The target is a DUF2513 domain-containing protein from Neisseriales.

Target sequence: MTRNETLIFRTLRLLQTMHIQYLDERKLFLALSRESGGEYSAADVHEHLVYMQQNGLLKPVRTADNHTAYALDWGGYDYLDAS

Starting nanobody, numbered sequentially along the chain: QVQLVETGGGLVQPGGSLRLSCTASGFTFSDHVMNWVRQAPGKGLEWLSGIGPIRGKLYYADSVKGRFTISRDNAKNTLYLQMNSLQPDDTAVYFCAKEDVDDDGGLYDSSDELYWGQGTQVTVSS

Folding the sequences together gives this model.
């Protein structure tokens, strides 16, 4: 994975500002697409979400339909504060 | 039950045009952001365009800006994508997708299923 710091920042900021505890990966993809003019592929978004989960920026939340959603984790808040 | 049905796909020559339709039921269509996405053979999903609720803002991927036009008819619960200047690279299955909307323009219902239609095939070939 080629790490895209702008994508990471946009994802974390989106979750912080939406007043929502968690958001489905596919909904994140659509929201990030609209914000960026379609800059990121679905694969890039997925790989970065997995990366952020593995590194404590996001935590996974299982939805009723067994799709993965994500919430900010401790590292995510720290990342945004340092930005 | 939320249902999204795409129609209007087909075979067209390069430079041609098609108009896709997505008929929605099972929710208050005018309250939602709607999107068009596509998936080319052997490729991942590509977001193309979105339109906000009611008097919504229009969004376009750079790859289709100037060639594709998104619109909605809230009285008919129908989303449209007018595609002009089609090229072979536009060959894909095209889907409409429903998003929930909150008061600040973000996603509102984080626990509900995201809905895609079944898609409509667009083939651009000489």
């Amino acid at each position: 994975m080629t790490r895209n710091e702008t994508l990471i920042f946009r994802t974390l900021r989106l979750l912080q500002t939406m007043h929502i505890q968690y958001l489905d990966e596919r909904k994140l993809f659509l929201a990030l697409s609209r914000e960026s003019g379609g800059e990121y592929s679905a694969a890039d978004v997925h790989e970065h979400l997995v990366y952020m989960q593995q590194n404590g920026l996001l935590k996974p939340v299982r939805t009723a339909d067994n799709h993965t959603a994500y919430a900010l984790d401790w590292g995510g808040y720290d990342y945004l504060d340092a930005s | 039950q939320v249902q999204l049905v795409e129609t209007g796909g087909g075979l067209v020559q390069p430079g041609g045009s098609l108009r896709l339709s997505c008929t929605a039921s099972g929710f208050t269509f005018s309250d939602h952001v709607m999107n068009w996405v596509r998936q080319a053979p052997g490729k991942g999903l590509e977001w193309l365009s979105g339109i906000g609720p009611i008097r919504g803002k229009l969004y376009y991927a750079d790859s289709v800006k100037g060639r594709f036009t998104i619109s909605r008819d809230n009285a008919k619960n129908t989303l449209y994508l007018q595609m002009n200047s089609l090229q072979p690279d536009d060959t894909a299955v095209y889907f409409c997708a429903k998003e929930d909307v909150d008061d600040d323009g973000g996603l509102y219902d984080s626990s509900d299923e995201l809905y895609w239609g079944q898609g409509t095939q667009v083939t651009v070939s000489s």

Every structure and binding outcome described here is a computational prediction, not a measurement.

The L107T/S110K mutant shows essentially unchanged predicted binding to the target. Neither CDR3 position holds a steady contact before or after, which probably explains the indifference. Binder V101 picks up packing against target I20 without apparent benefit, and the starting sequence remains the working design.

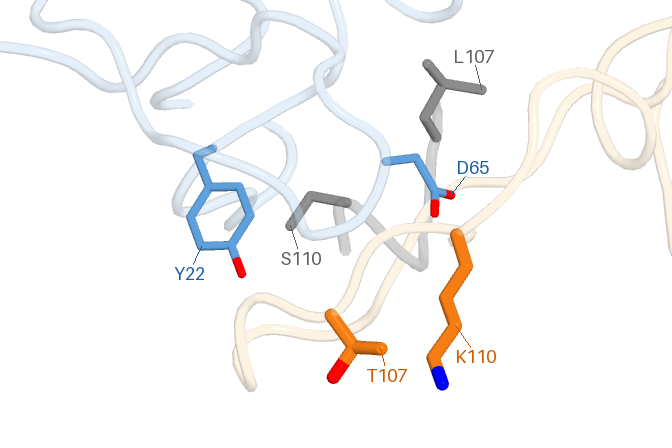
L107T and S110K near target Y22 and D65, with the old binder overlaid on the new pose, old side chains in gray, new ones in orange and target residues in blue. Throughout, dashed lines are the polar contacts of just the one model drawn; the text counts only contacts that most of the models share.

All told, the D102T/D109S mutant is predicted to bind about as well as the working design. Neither CDR3 aspartate engages the target to begin with; afterwards T102 only grazes target R34, and S109 stays free. Binder L107 comes to rest on target H19, but the mutations are not kept.

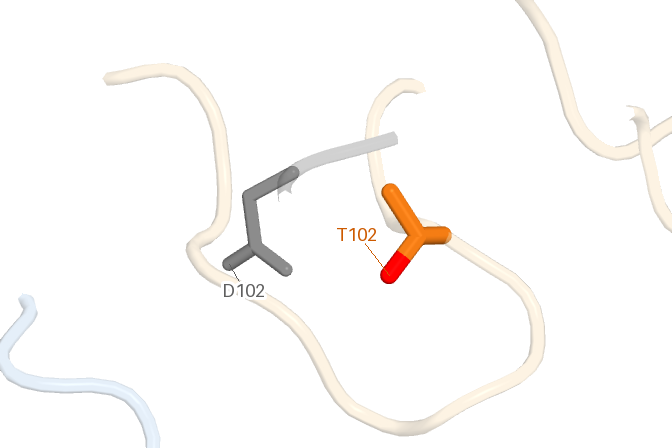
D102T, with the old binder overlaid on the new pose and no target residue near enough to draw.

The model suggests that G106I with L107Y leaves affinity higher than before. In CDR3, G106 only brushes target M18 and L107 has no lasting partner. Now I106 lies against target H19, while Y107 packs on target M18 and forms a backbone-to-backbone hydrogen bond with H19. The larger side chains plausibly anchor a loose stretch of loop, though their contributions cannot be separated. This mutant becomes the working design.

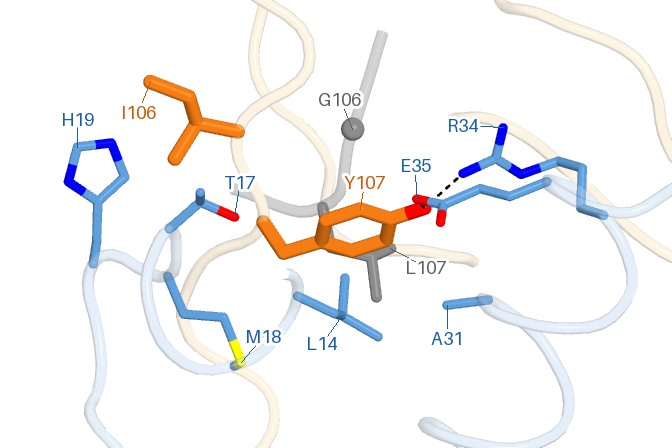
G106I and L107Y around target M18 and H19, with the old binder overlaid on the new pose.

Should Y59D and D102R be made, recognition of the target is expected to deteriorate. Y59 in CDR2 packs against target R34, whereas the short aspartate hardly reaches it despite the complementary charge. Position 102 has no steady contact either way. Losing the aromatic surface may outweigh the salt bridge and backbone hydrogen bond that binder D100 and D112, respectively, gain with target K27. Both mutations are dropped.

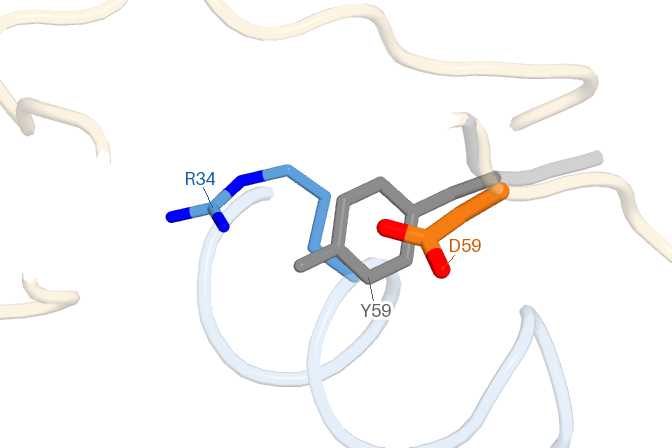
Y59D beside target R34.

Following V33M and I106N, the nanobody is predicted to bind more strongly. V33 in CDR1 scarcely reaches target R34, but the longer methionine packs against it. N106 gives up the isoleucine's contact with target H19, so that contact appears dispensable. Elsewhere, binder N35 trades packing on target L30 for a hydrogen bond to R34, and binder S110 settles against target Y22 and bonds to its backbone. A better hold on R34 and Y22 may account for the gain. Both mutations are carried forward.

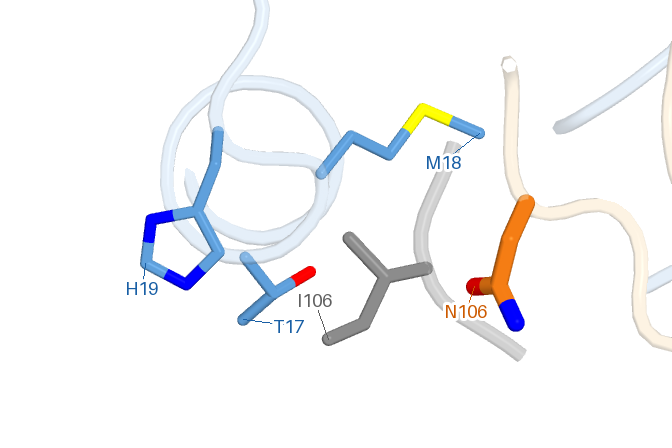
I106N near target T17, M18 and H19.

Relative to the working design, S110A with L114V does not appreciably alter the modelled association. A110 loses the serine's hydrogen bond to target Y22, but packs on I20 and Y22 and bonds to target K27 through its backbone. V114, also in CDR3, retains the leucine's contacts with target R26 and L30, adding packing on K27 and a backbone hydrogen bond to R26. Binder L45 also gains a backbone bond with target A42. The extra contacts bring no evident advantage, and neither mutation is adopted here.

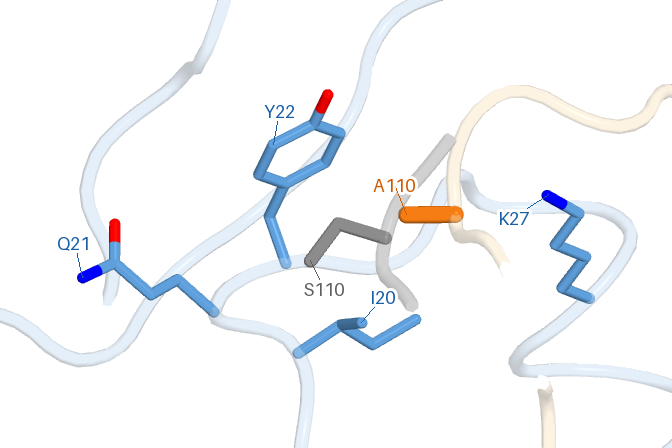
S110A among target I20, Q21, Y22 and K27.

The S110P/S111D/L114V mutant shows improved predicted binding. P110 and V114 make the same contacts as A110 and V114 in the preceding mutant. Where S111 only skims target K27, D111 packs against target Y22 and A64, hydrogen bonding to Y22 and to the A64 backbone. Binder D109 adds a backbone bond to K27. The comparison points toward the aspartate's hydrogen bonds, a loop stiffened by proline, or both. All three mutations enter the working design.

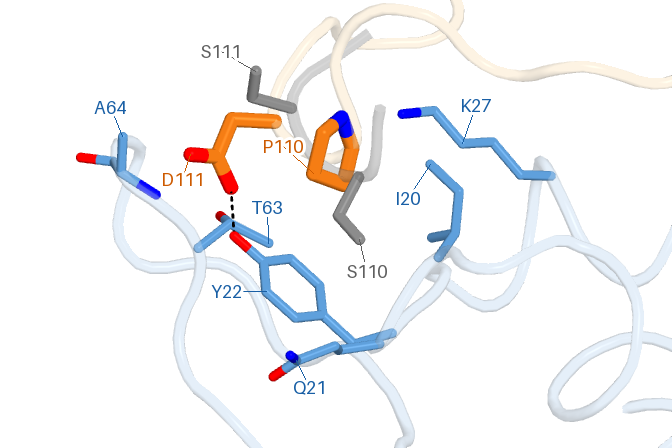
S110P and S111D with target I20, Y22, K27, T63 and A64.

Overall, the S30R/M33E/P110A mutant binds more weakly in the model. Position 30 stays off the interface, E33 keeps the packing on target R34 and adds a salt bridge, and A110 reproduces the proline's contacts. Binder N35, however, loses its hydrogen bond to R34. That loss or a more flexible CDR3 could be responsible, but the contacts give no clear answer. The working design stands.

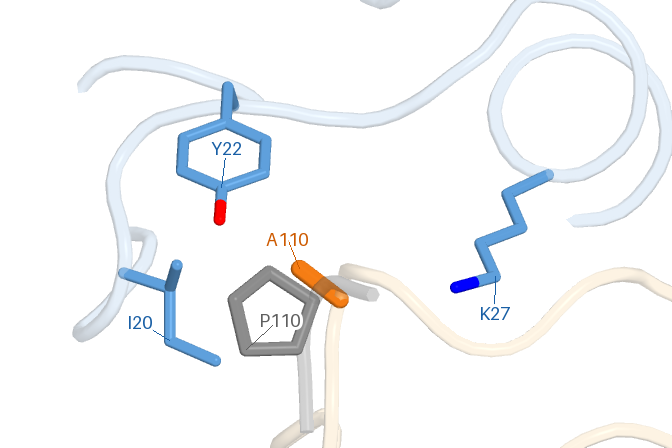
P110A beside target I20, Y22 and K27.

The model suggests that V101W with D112P leaves affinity lower than before. Unlike V101, which just grazes target R34, W101 packs on target I20, L23 and K27. Meanwhile binder Y107 loses L23 and K27, suggesting competition for one patch. P112 forfeits the aspartate's backbone hydrogen bond to K27, and binder D109 loses its own. New salt bridges from binder E99 to K27 and binder D103 to R34 apparently do not compensate, and the pair is discarded.

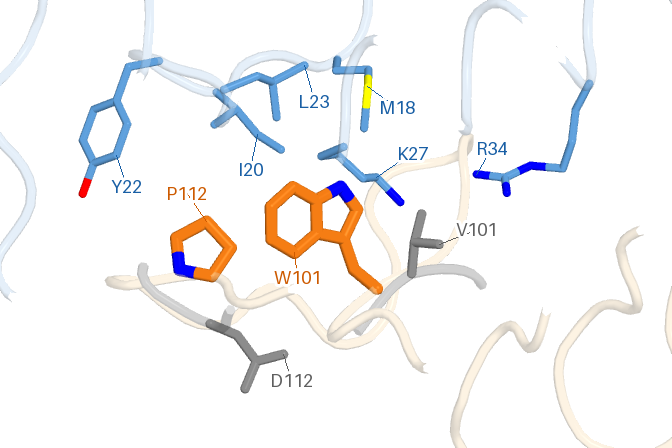
V101W and D112P with target I20, Y22, L23, K27 and R34.

If G105Y, P110E and V114W are made, recognition is predicted to deteriorate. Position 105 remains marginal to the interface. E110 keeps target I20 and hydrogen bonds to Y22, and W114 keeps target R26 and L30, but both let go of K27. Binder D109 and D112 also lose their bonds to K27, and D111 its bond to Y22. The new charge or bulk probably disturbs the seating of CDR3. None is retained.

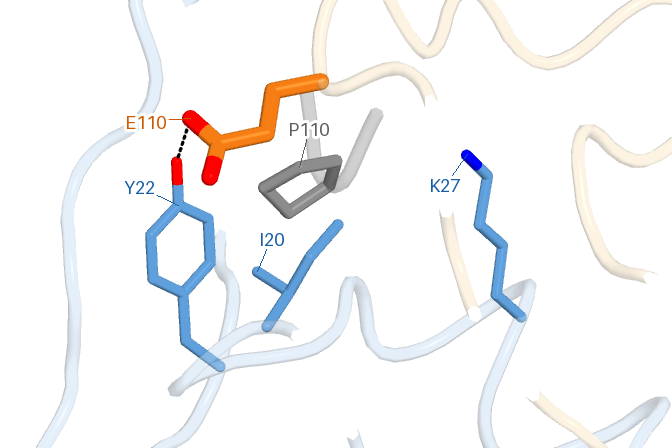
P110E near target I20, Y22 and K27.

Following V101W and Y107E, computed binding is weaker. W101 goes from marginal contact to packing on target M18, L23 and A31. Y107 spans target M18, I20, L23 and K27, whereas E107 packs only on I20 and forms a salt bridge with K27. A carboxylate seems a poor substitute for a ring on this largely hydrophobic patch, although the tryptophan may share the blame. The working design is unchanged.

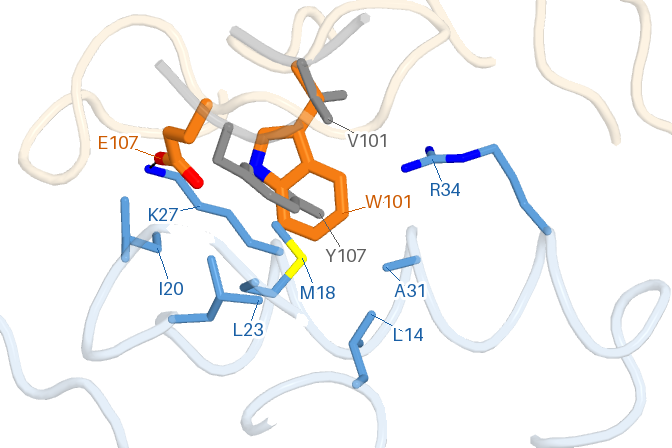
V101W and Y107E among target M18, I20, L23, K27 and A31.

Relative to the working design, G105T with V114Y greatly weakens the predicted association. T105 loses the glycine's faint touch on target M18. Y114 still meets target K27 and L30 but gives up both the packing and the backbone hydrogen bond with R26. Binder Y107 also leaves target L23 and K27, and binder N35 no longer bonds to R34. A ring at 114 may be too bulky to preserve the surrounding fit. Both mutations are set aside.

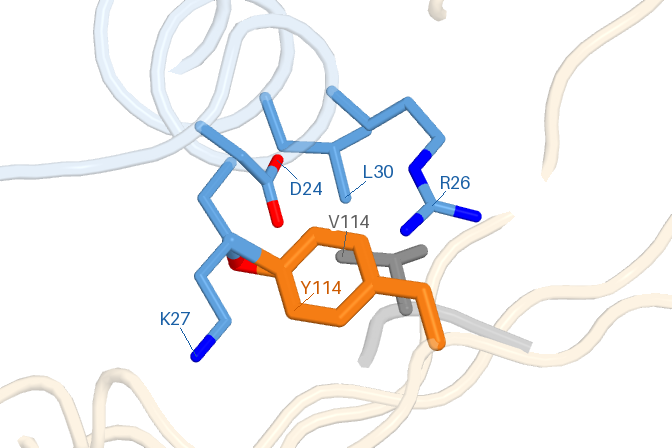
V114Y with target D24, R26, K27 and L30.

The E99Q/V114D mutant shows reduced predicted binding. Q99 in CDR3 stays on target L30, but a neutral hydrogen bond replaces the salt bridge to target R34. D114 gains a salt bridge with target K27 while abandoning R26 and L30, and the backbones of binder D109 and P110 release K27. Lost charge pairing at 99 and lost nonpolar packing at 114 are both plausible causes. Neither mutation is kept.

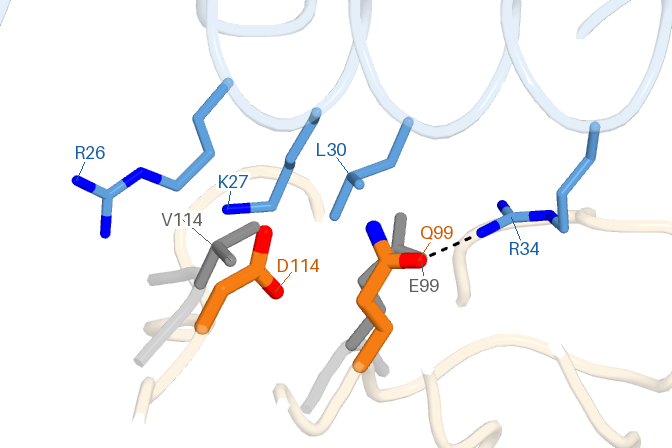
E99Q and V114D with target R26, K27, L30 and R34.

All told, the Y107Q/P110M/D111G mutant is expected to bind more weakly. The tyrosine's broad contact shrinks to a light touch of Q107 on target I20. M110 and G111 hold nothing steadily, giving up contacts with target I20, Y22, K27 and A64, and binder D109 loses its bond to K27. Much of this CDR3 segment appears to disengage, with no single mutation identifiable as the cause. The working design stays.

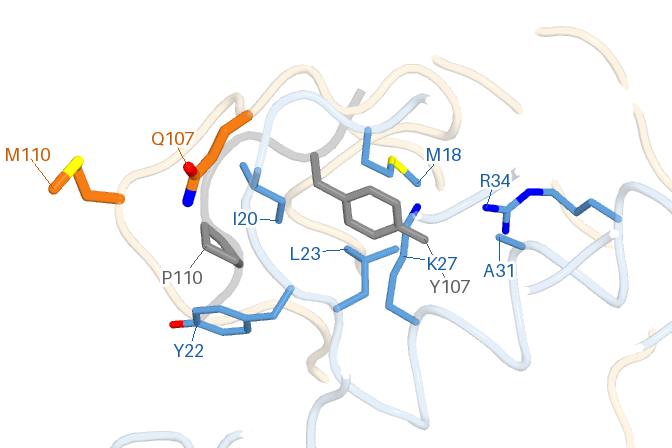
Y107Q and P110M near target M18, I20, Y22, L23 and K27.

The model suggests that M33D with P110V leaves affinity far lower than before. D33 swaps packing on target R34 for a salt bridge. V110 touches target Y22 and T63 but loses I20 and the backbone bond to K27. Binder Y107 also loses K27, and binder D111 its hydrogen bond to Y22. As with M33E, an acid at 33 arrives together with removal of the proline, so either reduced nonpolar surface or a reshaped loop could be at fault. The mutant is rejected.

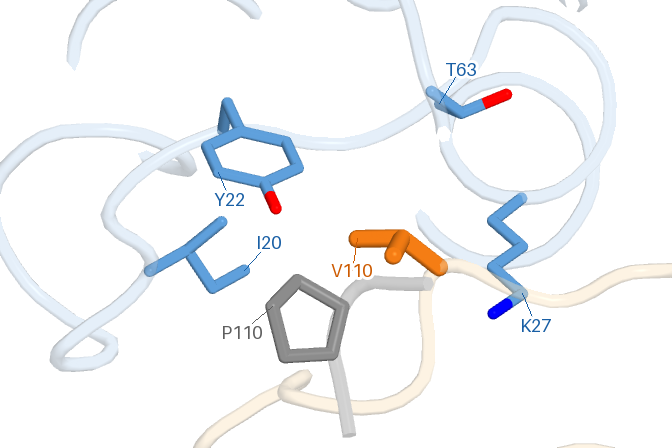
P110V with target I20, Y22, K27 and T63.

Should N35M and D111R be made, modelled recognition deteriorates. M35 in CDR1 still packs on target L30 but lacks the asparagine's hydrogen bond to R34. R111 rests on target Y22 without hydrogen bonding to it and loses A64 altogether. Binder M33, E99 and D109 lose contacts with target R34, L30 and K27, respectively. Short hydrogen bond acceptors seem to suit one or both sites better than long side chains, and the mutations are dropped.

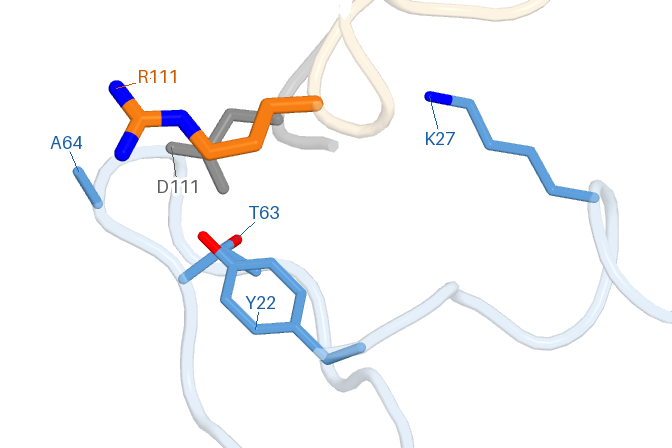
D111R with target Y22, K27, T63 and A64.

The best design overall carries V33M, G106N, L107Y, S110P, S111D and L114V. It is predicted to bind far better than the starting nanobody, and its interface is modelled with confidence.

Final sequence: QVQLVETGGGLVQPGGSLRLSCTASGFTFSDHMMNWVRQAPGKGLEWLSGIGPIRGKLYYADSVKGRFTISRDNAKNTLYLQMNSLQPDDTAVYFCAKEDVDDDGNYYDPDDEVYWGQGTQVTVSS

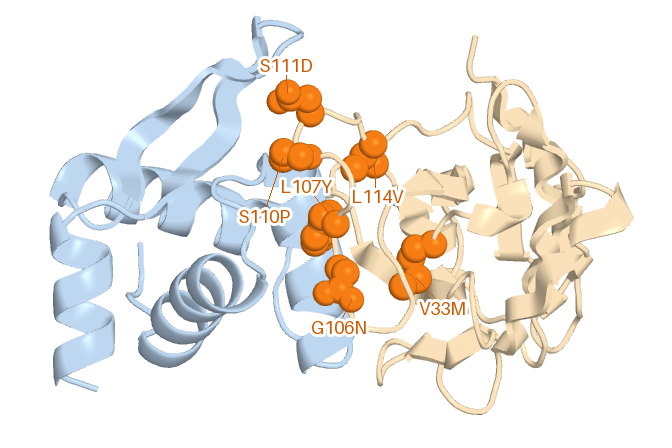
The final complex, with the target in pale blue, the binder in pale orange and side chains that differ from the start as orange spheres.

The predictions favor a binder that surrounds the helical target residue R34 with both packing and polar partners: methionine at 33, an aromatic ring at 59, asparagine at 35 and glutamate at 99, the last two also resting on target L30. Framework W47 covers target F29, S33, R34, G37 and G38, and binder D62 bonds to the G37 backbone, though neither position is varied here.

In CDR3, they favor tyrosine at 107 across target M18, I20, L23 and K27, proline at 110 against I20 and Y22, and aspartate at 111 bonding to Y22 and A64. Position 114 suits an aliphatic side chain, valine or leucine, against target R26 and L30. The loop's shape appears to matter too, since the backbones of binder residues 109, 110 and 112 all bond to target K27.

Because the mutations come in combinations, what to avoid is less certain. The predictions disfavor mutants with aromatic or acidic residues at 114, tryptophan at 101, acids at 33, long side chains at 35 and 111, or loss of the rings at 59, 107 and 110. No mutant that adds a salt bridge to target K27 or R34 improves predicted binding, so preserving the packing and hydrogen bonds around those two residues looks more valuable than adding charge.